# Reading a minibinder interface, variant by variant

The target is a polymerase nucleotidyl transferase domain-containing protein from Hyphomicrobiales, possibly just one domain of it: MRRLAEKQRAQVPVEIQPLIDAIKVRLNPESIWLFGSRARGDNRPDSDWDILVALPDDAKPELLDPLVAWTIKNEIGIPATILSTTSSDLAASWNSKNTIAYDVARGGRRLDV

The starting design is a 63-residue helical minibinder: NILSIEEAVDLFYQIALLILLGEEIGKKIAKEAIEKLGFSPEEYEEIKEKVRERIKEKHPQYL

Predicted starting complex, target first:
């Protein structure tokens, strides 16, 4: 997808670095995306962090269990929503209106991990 | 093993977004979570309503 390839990688915001570090260790992702109000810059100071994690297509299915991602953010204690998918599924929905992938495509930032 | 209402809302919101992302595993996990959490019908309706409100706030296009 041309828009995926054109996304510049952003530095990880310092306040979520512990969360991003845990995601890298536990999930071994191919890419991590910030989306939602924090990525757009129209957030309130208390807004949650919306994070999409793209795993390799051959990742173990257990790693896509939402309980895994939910447990990571709760162990770290940062108010966040972490969604995990595969890189192929993210790309397949990138231009499909009314999907989370479309929101990531429009306003997301790929984090430099 | 019992989540607070707030924790359950948080988890089910995440599952709902996965379903909206098109993840079939999210549907399976939603069924299993419903069976395991032990909320009363009134509590479950509260959870569903709060999840819908959060989706409306953050991703209204899905309603």
């Amino acid at each position: 997808m041309r828009r995926l390839a054109e996304k510049q990688r952003a530095q990880v915001p310092v306040e979520i670095q512990p969360l991003i570090d845990a995601i890298k260790v536990r999930l071994n992702p191919e890419s991590i995306w910030l989306f939602g109000s924090r990525a757009r810059g129209d957030n309130r100071p208390d807004s949650d962090w919306d994070i999409l994690v793209a795993l390799p297509d051959d990742a173990k299915p257990e790693l896509l269990d939402p309980l895994v991602a939910w447990t990571i953010k709760n162990e770290i204690g940062i108010p966040a929503t972490i969604l995990s998918t595969t890189s192929s599924d993210l790309a397949a929905s990138w231009n499909s209106k009314n999907t989370i992938a479309y929101d990531v495509a429009r306003g997301g930032r790929r984090l430099d991990v | 093993n019992i989540l607070s209402i707030e924790e359950a809302v948080d988890l089910f919101y995440q599952i709902a977004l996965l379903i909206l992302l098109g993840e079939e595993i999210g549907k399976k996990i939603a069924k299993e979570a419903i069976e395991k959490l032990g909320f009363s019908p009134e509590e479950y309706e509260e959870i569903k309503e709060k999840v819908r409100e959060r989706i409306k706030e953050k991703h209204p296009q899905y309603l």

The target site offers nonpolar surface at helical Pro66, Leu67, Trp70 and Ile100, and along a strand containing Ile82 and Leu83. Its charged residues include Lys73, Asp89 and Asp103. The binder meets it mainly through its first helix.

All structures and outcomes here are computed; none of these binders has been made or assayed. Each variant mutates the current lead, initially the starting design, and is compared with it.

## 1. Glu57Gln and Tyr62Met

Q: Binder Glu57 forms a salt bridge with target Arg44, while Tyr62 lies against target residues 98–100 and hydrogen-bonds to Asp103 and the Thr99 backbone. What follows from Glu57Gln with Tyr62Met?

A: Predicted affinity falls sharply, and the binder cannot be placed reliably. Losing the charge, the aromatic ring or its hydroxyl could each contribute.

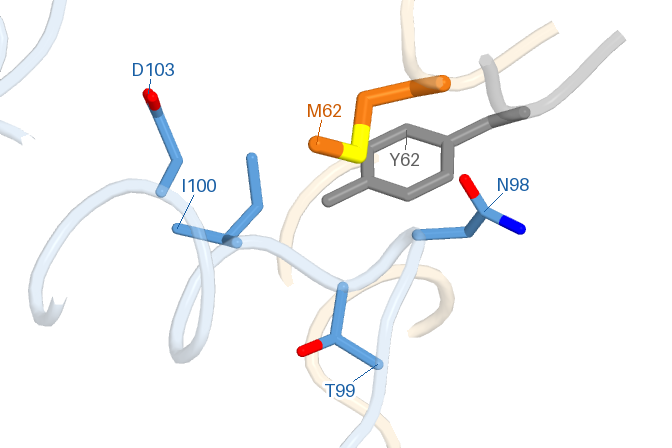
Tyr62Met is shown with the old side chain gray, the new one orange, and target Asn98, Thr99, Ile100 and Asp103 blue. In every panel, a dashed line is a polar contact in that particular model; some don't hold up in repeat predictions, and the text doesn't count them.

## 2. Gln14Tyr and Glu23Lys

Q: Binder Gln14 hydrogen-bonds to the target backbone at Pro66 and Ile82 and touches Trp70; Glu23 has no steady partner. How does Gln14Tyr with Glu23Lys fare?

A: Predicted binding is reduced, with no dependable binding position. Tyrosine probably cannot reproduce the amide's bonds, though this pair cannot separate the causes.

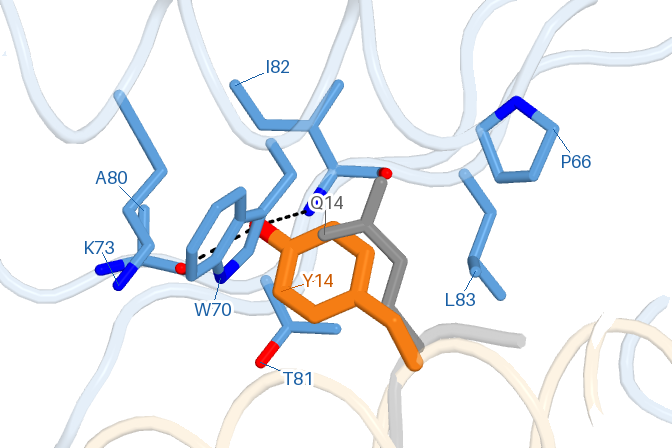
Gln14Tyr appears near target Pro66, Trp70 and Ile82.

## 3. Ile29Ala

Q: Ile29, in the binder's second helix, rests on target Pro66. What does Ile29Ala do?

A: Predicted binding is improved, making this the current lead. Alanine still touches Pro66, so a methyl group may fit this spot more comfortably than a branched chain.

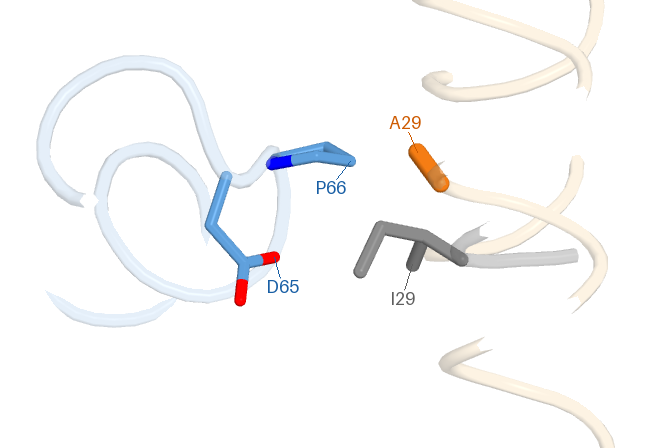
Ile29Ala is drawn with target Asp65 and Pro66.

## 4. Gln14Tyr and Leu21Ser

Q: Binder Gln14 bonds to the target backbone, and Leu21 nestles among target Leu52, Thr85, Ile100 and Ala101. What about Gln14Tyr with Leu21Ser?

A: Predicted affinity falls, and the docking becomes uncertain. Small, polar serine seems ill suited to that largely nonpolar pocket, but tyrosine could also be responsible.

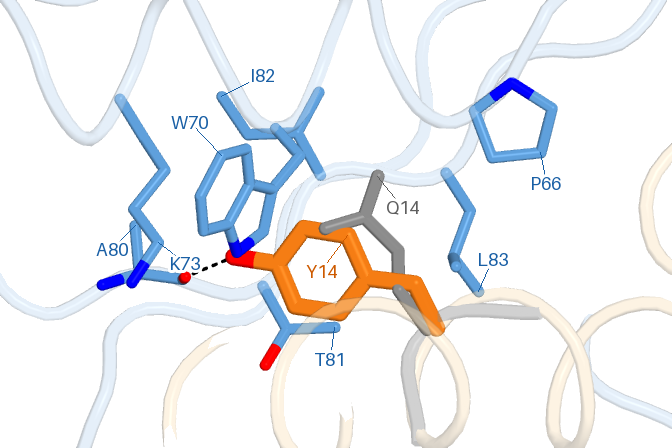
Target Pro66, Trp70 and Ile82 accompany Gln14Tyr.

## 5. Glu7Tyr

Q: Glu7, early in the binder's first helix, leans on target Trp70. What happens when Glu7Tyr puts a ring there?

A: Predicted binding is reduced. Tyrosine still meets Trp70, but binder Asp10, Leu11 and Gln14 each lose some packing, suggesting that its bulk shifts the helix.

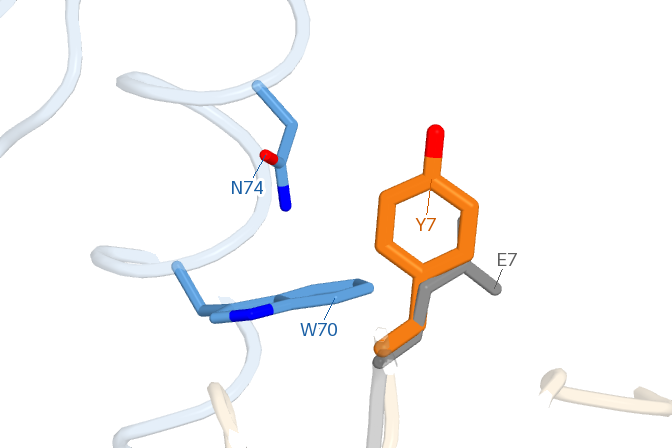
Glu7Tyr is shown beside target Trp70 and Asn74.

## 6. Leu17Met and Tyr62Leu

Q: Binder Leu17 touches target Leu83 and Ile100; Tyr62 touches Ile100 and hydrogen-bonds to Asp103. Where do Leu17Met and Tyr62Leu take us?

A: Predicted affinity falls. Methionine only grazes Ile100, leucine finds no lasting partner, and binder Gln14 loses its bond to Pro66. Staying hydrophobic is apparently not enough.

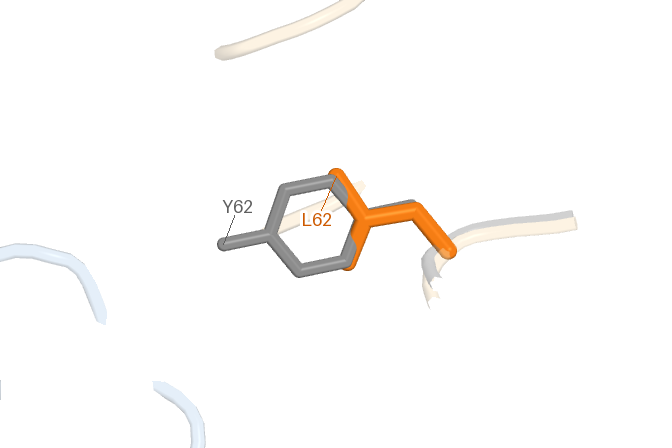
Tyr62Leu is shown with the old binder overlaid on the new pose and no target residue near enough to draw.

## 7. Leu18Val and Lys58Leu

Q: Binder Leu18 contacts target Pro66, and third-helix Lys58 pairs with target Asp48. What is the effect of Leu18Val with Lys58Leu?

A: Predicted binding is essentially unchanged, and the current lead stays. Valine keeps the Pro66 contact, while the salt bridge and some first-helix packing disappear. New contacts from binder Leu21 and Ile25 to target Leu83 and Leu64, respectively, may compensate.

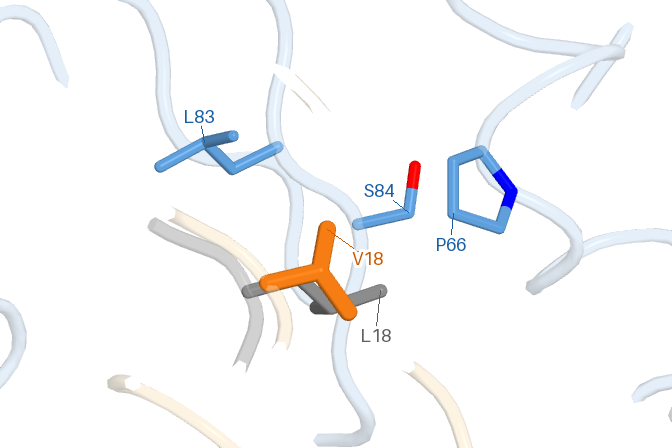
Leu18Val appears with target Pro66, Leu83 and Ser84.

## 8. Gln14Tyr

Q: Binder Gln14 bridges the target backbone at Pro66 and Ile82. What does Gln14Tyr do alone?

A: It reduces predicted binding and leaves the placement unresolved. This mutation could therefore explain both earlier losses involving it. Glutamine's compact amide donates and accepts hydrogen bonds in a geometry that tyrosine probably cannot match.

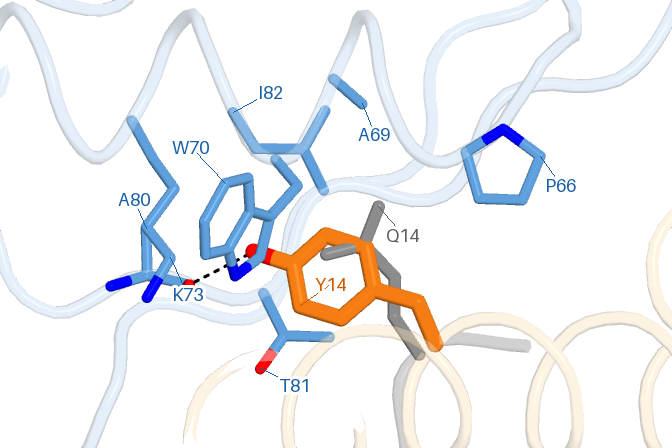
Gln14Tyr is drawn among target Pro66, Ala69, Trp70 and Ile82.

## 9. Asp10Asn and Tyr62Ser

Q: Binder Asp10 hydrogen-bonds to target Trp70 and pairs with Lys73, while Tyr62 engages target Ile100 and Asp103. What comes of Asp10Asn plus Tyr62Ser?

A: Predicted binding is greatly reduced, and no trustworthy complex emerges. Removing a charge and a ring may loosen two separate parts of the interface together.

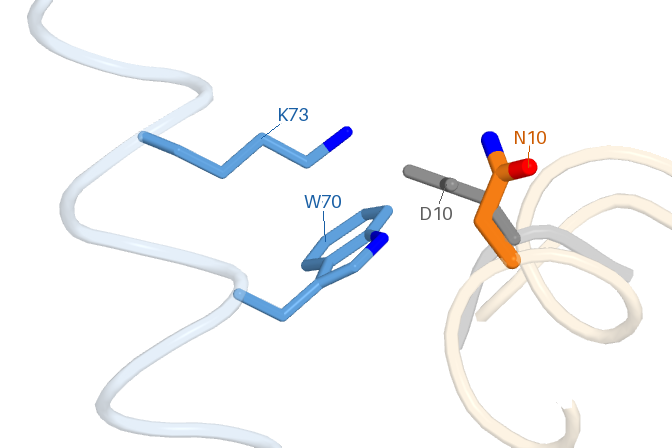
Asp10Asn is shown with target Trp70 and Lys73.

## 10. Glu7Arg

Q: Binder Glu7 lies against target Trp70. How does the charge reversal Glu7Arg fare?

A: Predicted affinity falls. Arginine retains that contact, but binder Leu11 and Gln14 stop packing against target Pro66 and Ile82, respectively. As with tyrosine, a larger residue may unsettle its neighbors.

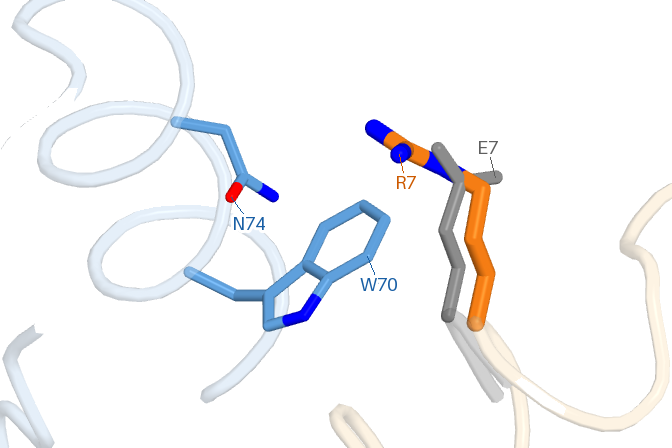
Glu7Arg appears beside target Trp70 and Asn74.

## 11. Leu21Tyr and Gln61Arg

Q: Binder Leu21 occupies the pocket by target Ile100, and Gln61 hydrogen-bonds to target Asp103. What do Leu21Tyr and Gln61Arg bring?

A: Predicted binding is about the same, and neither is kept. Tyrosine touches only Ile100, while arginine approaches the similarly charged target Arg40. These contacts do not explain why the pair is tolerated.

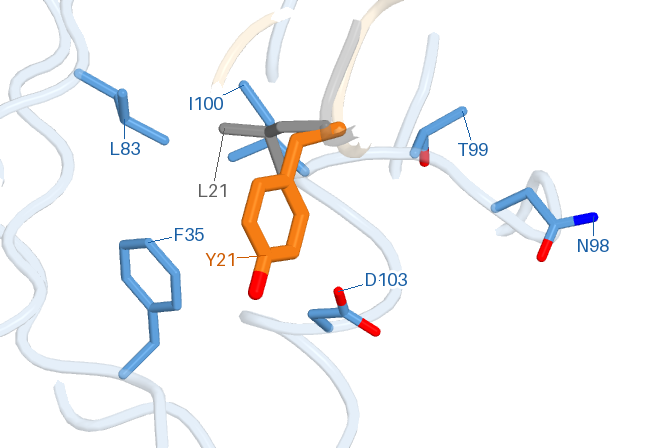
Leu21Tyr is shown near target Phe35, Leu83 and Ile100, with the old binder overlaid on the new pose.

## 12. Ile47Val

Q: Ile47, in the binder's third helix, makes no consistent target contact. What results from Ile47Val?

A: Predicted binding is reduced. Valine has no steady partner either, yet binder Leu11 leaves target Pro66, and binder Lys36 loses its salt bridge to target Asp65. Altered packing within the binder is one possible cause.

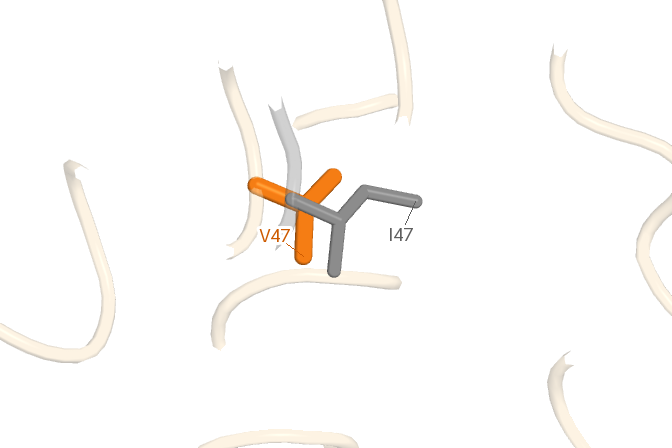
Ile47Val is shown with no target residue within drawing range.

## 13. Glu7Leu and Leu11Lys

Q: Binder Glu7 touches target Trp70, and Leu11 covers target Pro66, Leu67 and Trp70. What happens with Glu7Leu and Leu11Lys?

A: Predicted affinity falls steeply, with no well-defined arrangement. Putting lysine's charge against a nonpolar patch is a plausible cause, although the other mutation may contribute.

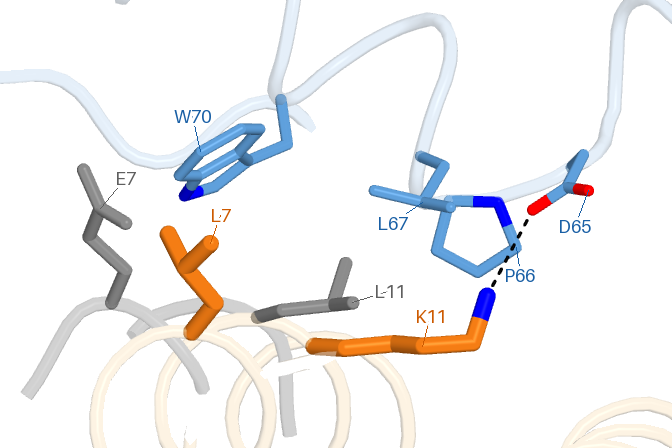
Leu11Lys and Glu7Leu appear with target Pro66, Leu67 and Trp70.

## 14. Ile25Val

Q: Ile25, in the binder's second helix, rests against target Asp89. What does Ile25Val do?

A: Predicted binding is effectively unchanged, so isoleucine stays. The shorter valine only brushes Asp89, and a new hydrogen bond from binder His59 to target Asp50 may offset any loss.

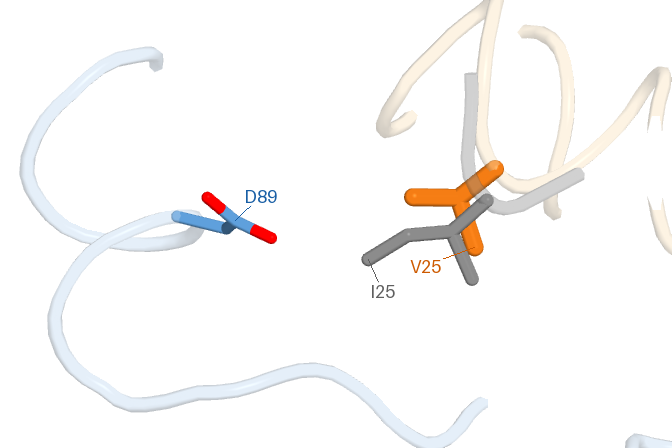
Ile25Val is drawn with target Asp89.

## 15. Glu7Met and Gln14Val

Q: Binder Glu7 and Gln14 both touch target Trp70, and Gln14 also bonds to the target backbone. How about Glu7Met with Gln14Val?

A: Predicted affinity falls. Methionine keeps the Trp70 contact, valine meets target Leu83, and binder Leu21 trades most of its pocket for target Thr99. Valine's side chain cannot hydrogen-bond, which probably contributes.

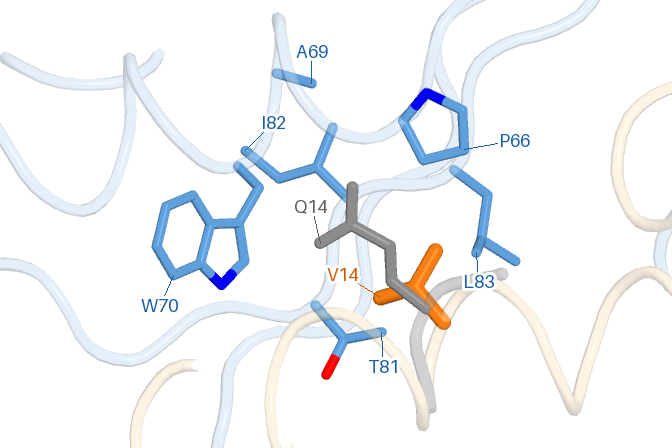
Gln14Val is shown among target Pro66, Trp70, Ile82 and Leu83.

## 16. Asp10Gln and Gly22Asn

Q: Binder Asp10 bonds to target Trp70 and forms a salt bridge with Lys73; Gly22, in a binder loop, has no regular partner. What follows from Asp10Gln with Gly22Asn?

A: Predicted affinity rises sharply, and both mutations join the current lead. Glutamine hydrogen-bonds to Trp70 and Lys73, while asparagine touches and hydrogen-bonds to target Asp89. Glutamine's longer reach, the added loop contact or both may explain the gain.

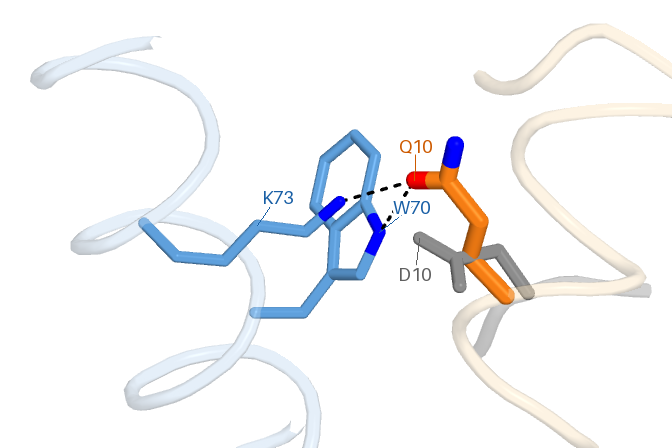
Asp10Gln appears with target Trp70 and Lys73.

## 17. Leu17Tyr and Leu21Lys

Q: Binder Leu17 touches target Leu83 and Ile100; Leu21 fills the adjoining pocket, its backbone bonded to target Ser93. What do Leu17Tyr and Leu21Lys do?

A: Predicted binding is greatly reduced, and the binder's position is uncertain. Tyrosine may crowd the surface, and burying lysine's charge is probably costly.

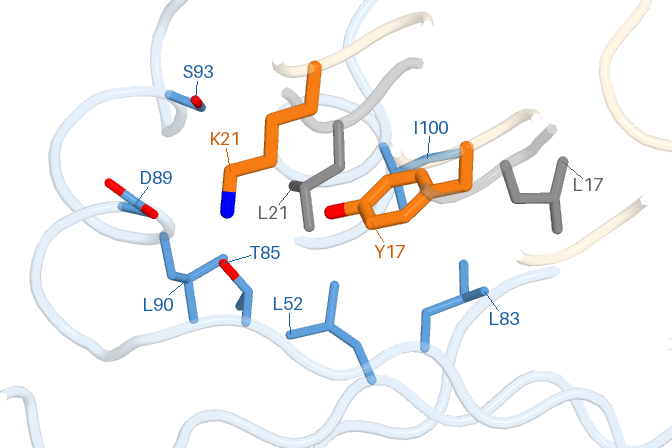
Leu21Lys and Leu17Tyr are drawn with target Leu52, Leu83, Thr85 and Ile100.

## 18. Leu11Ala

Q: Binder Leu11 spans target Pro66, Leu67 and Trp70. How does Leu11Ala fare?

A: Predicted affinity falls sharply, with no reliable docking. Alanine is presumably too short to cover this patch, so size appears to matter alongside nonpolar character.

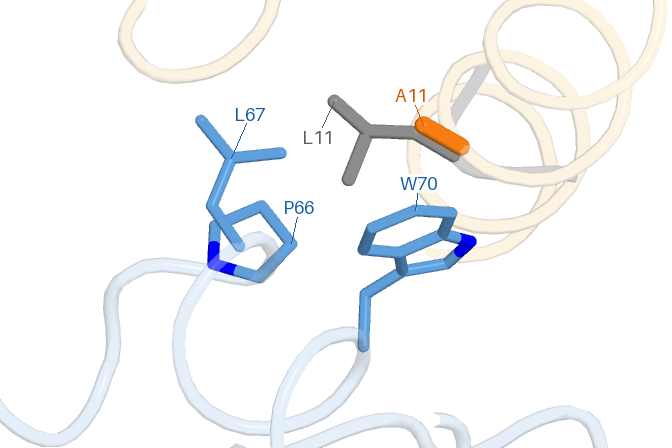
Leu11Ala is shown beside target Pro66, Leu67 and Trp70.

## 19. Leu3Asn and Leu20Ile

Q: Leu3, in the binder's opening loop, touches target Trp70, and first-helix Leu20 shares a backbone hydrogen bond with target Ile100. What comes of Leu3Asn with Leu20Ile?

A: Predicted binding is improved, and this becomes the current lead. Asn3 has no stable contact, but binder Ile2 now meets target Leu67 and Trp70. Binder Ile20 lies against target Thr99 and Ile100. Either gain in packing could be responsible.

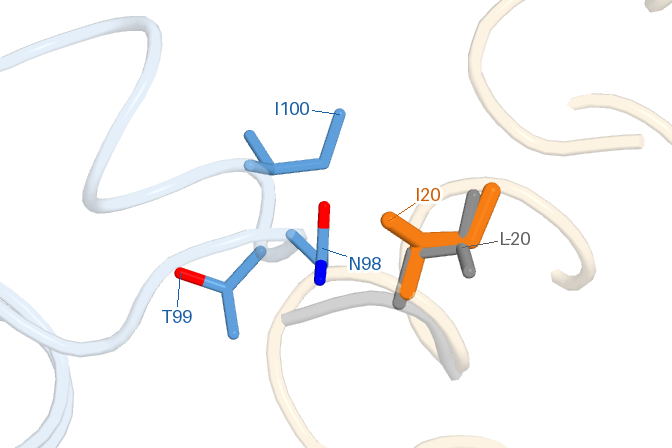
Leu20Ile appears with target Asn98, Thr99 and Ile100.

## What this target wants

The best design carries Leu3Asn, Asp10Gln, Leu20Ile, Gly22Asn and Ile29Ala. Its interface is confidently modelled, and predicted binding is greatly improved over the start.

Its sequence is: NINSIEEAVQLFYQIALLIILNEEIGKKAAKEAIEKLGFSPEEYEEIKEKVRERIKEKHPQYL

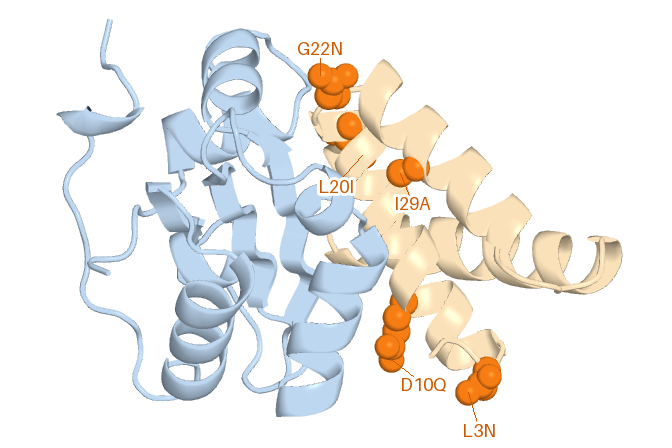
The final complex shows the target pale blue, the binder pale orange and the mutated side chains as orange spheres.

The predictions favor a first helix that combines nonpolar packing with well-placed amides. The clearest cases are binder Leu11, covering target Pro66 and Leu67, and Gln14, bonding to the target backbone. On the second helix, position 29 does better with alanine than isoleucine.

Paired mutations give less direct support to binder Gln10, nonpolar residues at 17, 20 and 21, and Tyr62 reaching target Ile100 and Asp103. Binder Asn22 belongs to a favored pair, though its bond to target Asp89 is not among the final contacts.

The predictions argue against shrinking binder position 11, replacing the amide at 14, placing tyrosine or arginine at 7, or trimming Ile47. More tentatively, they favor keeping Tyr62 and keeping lysine out of the nonpolar contacts at 11 and 21.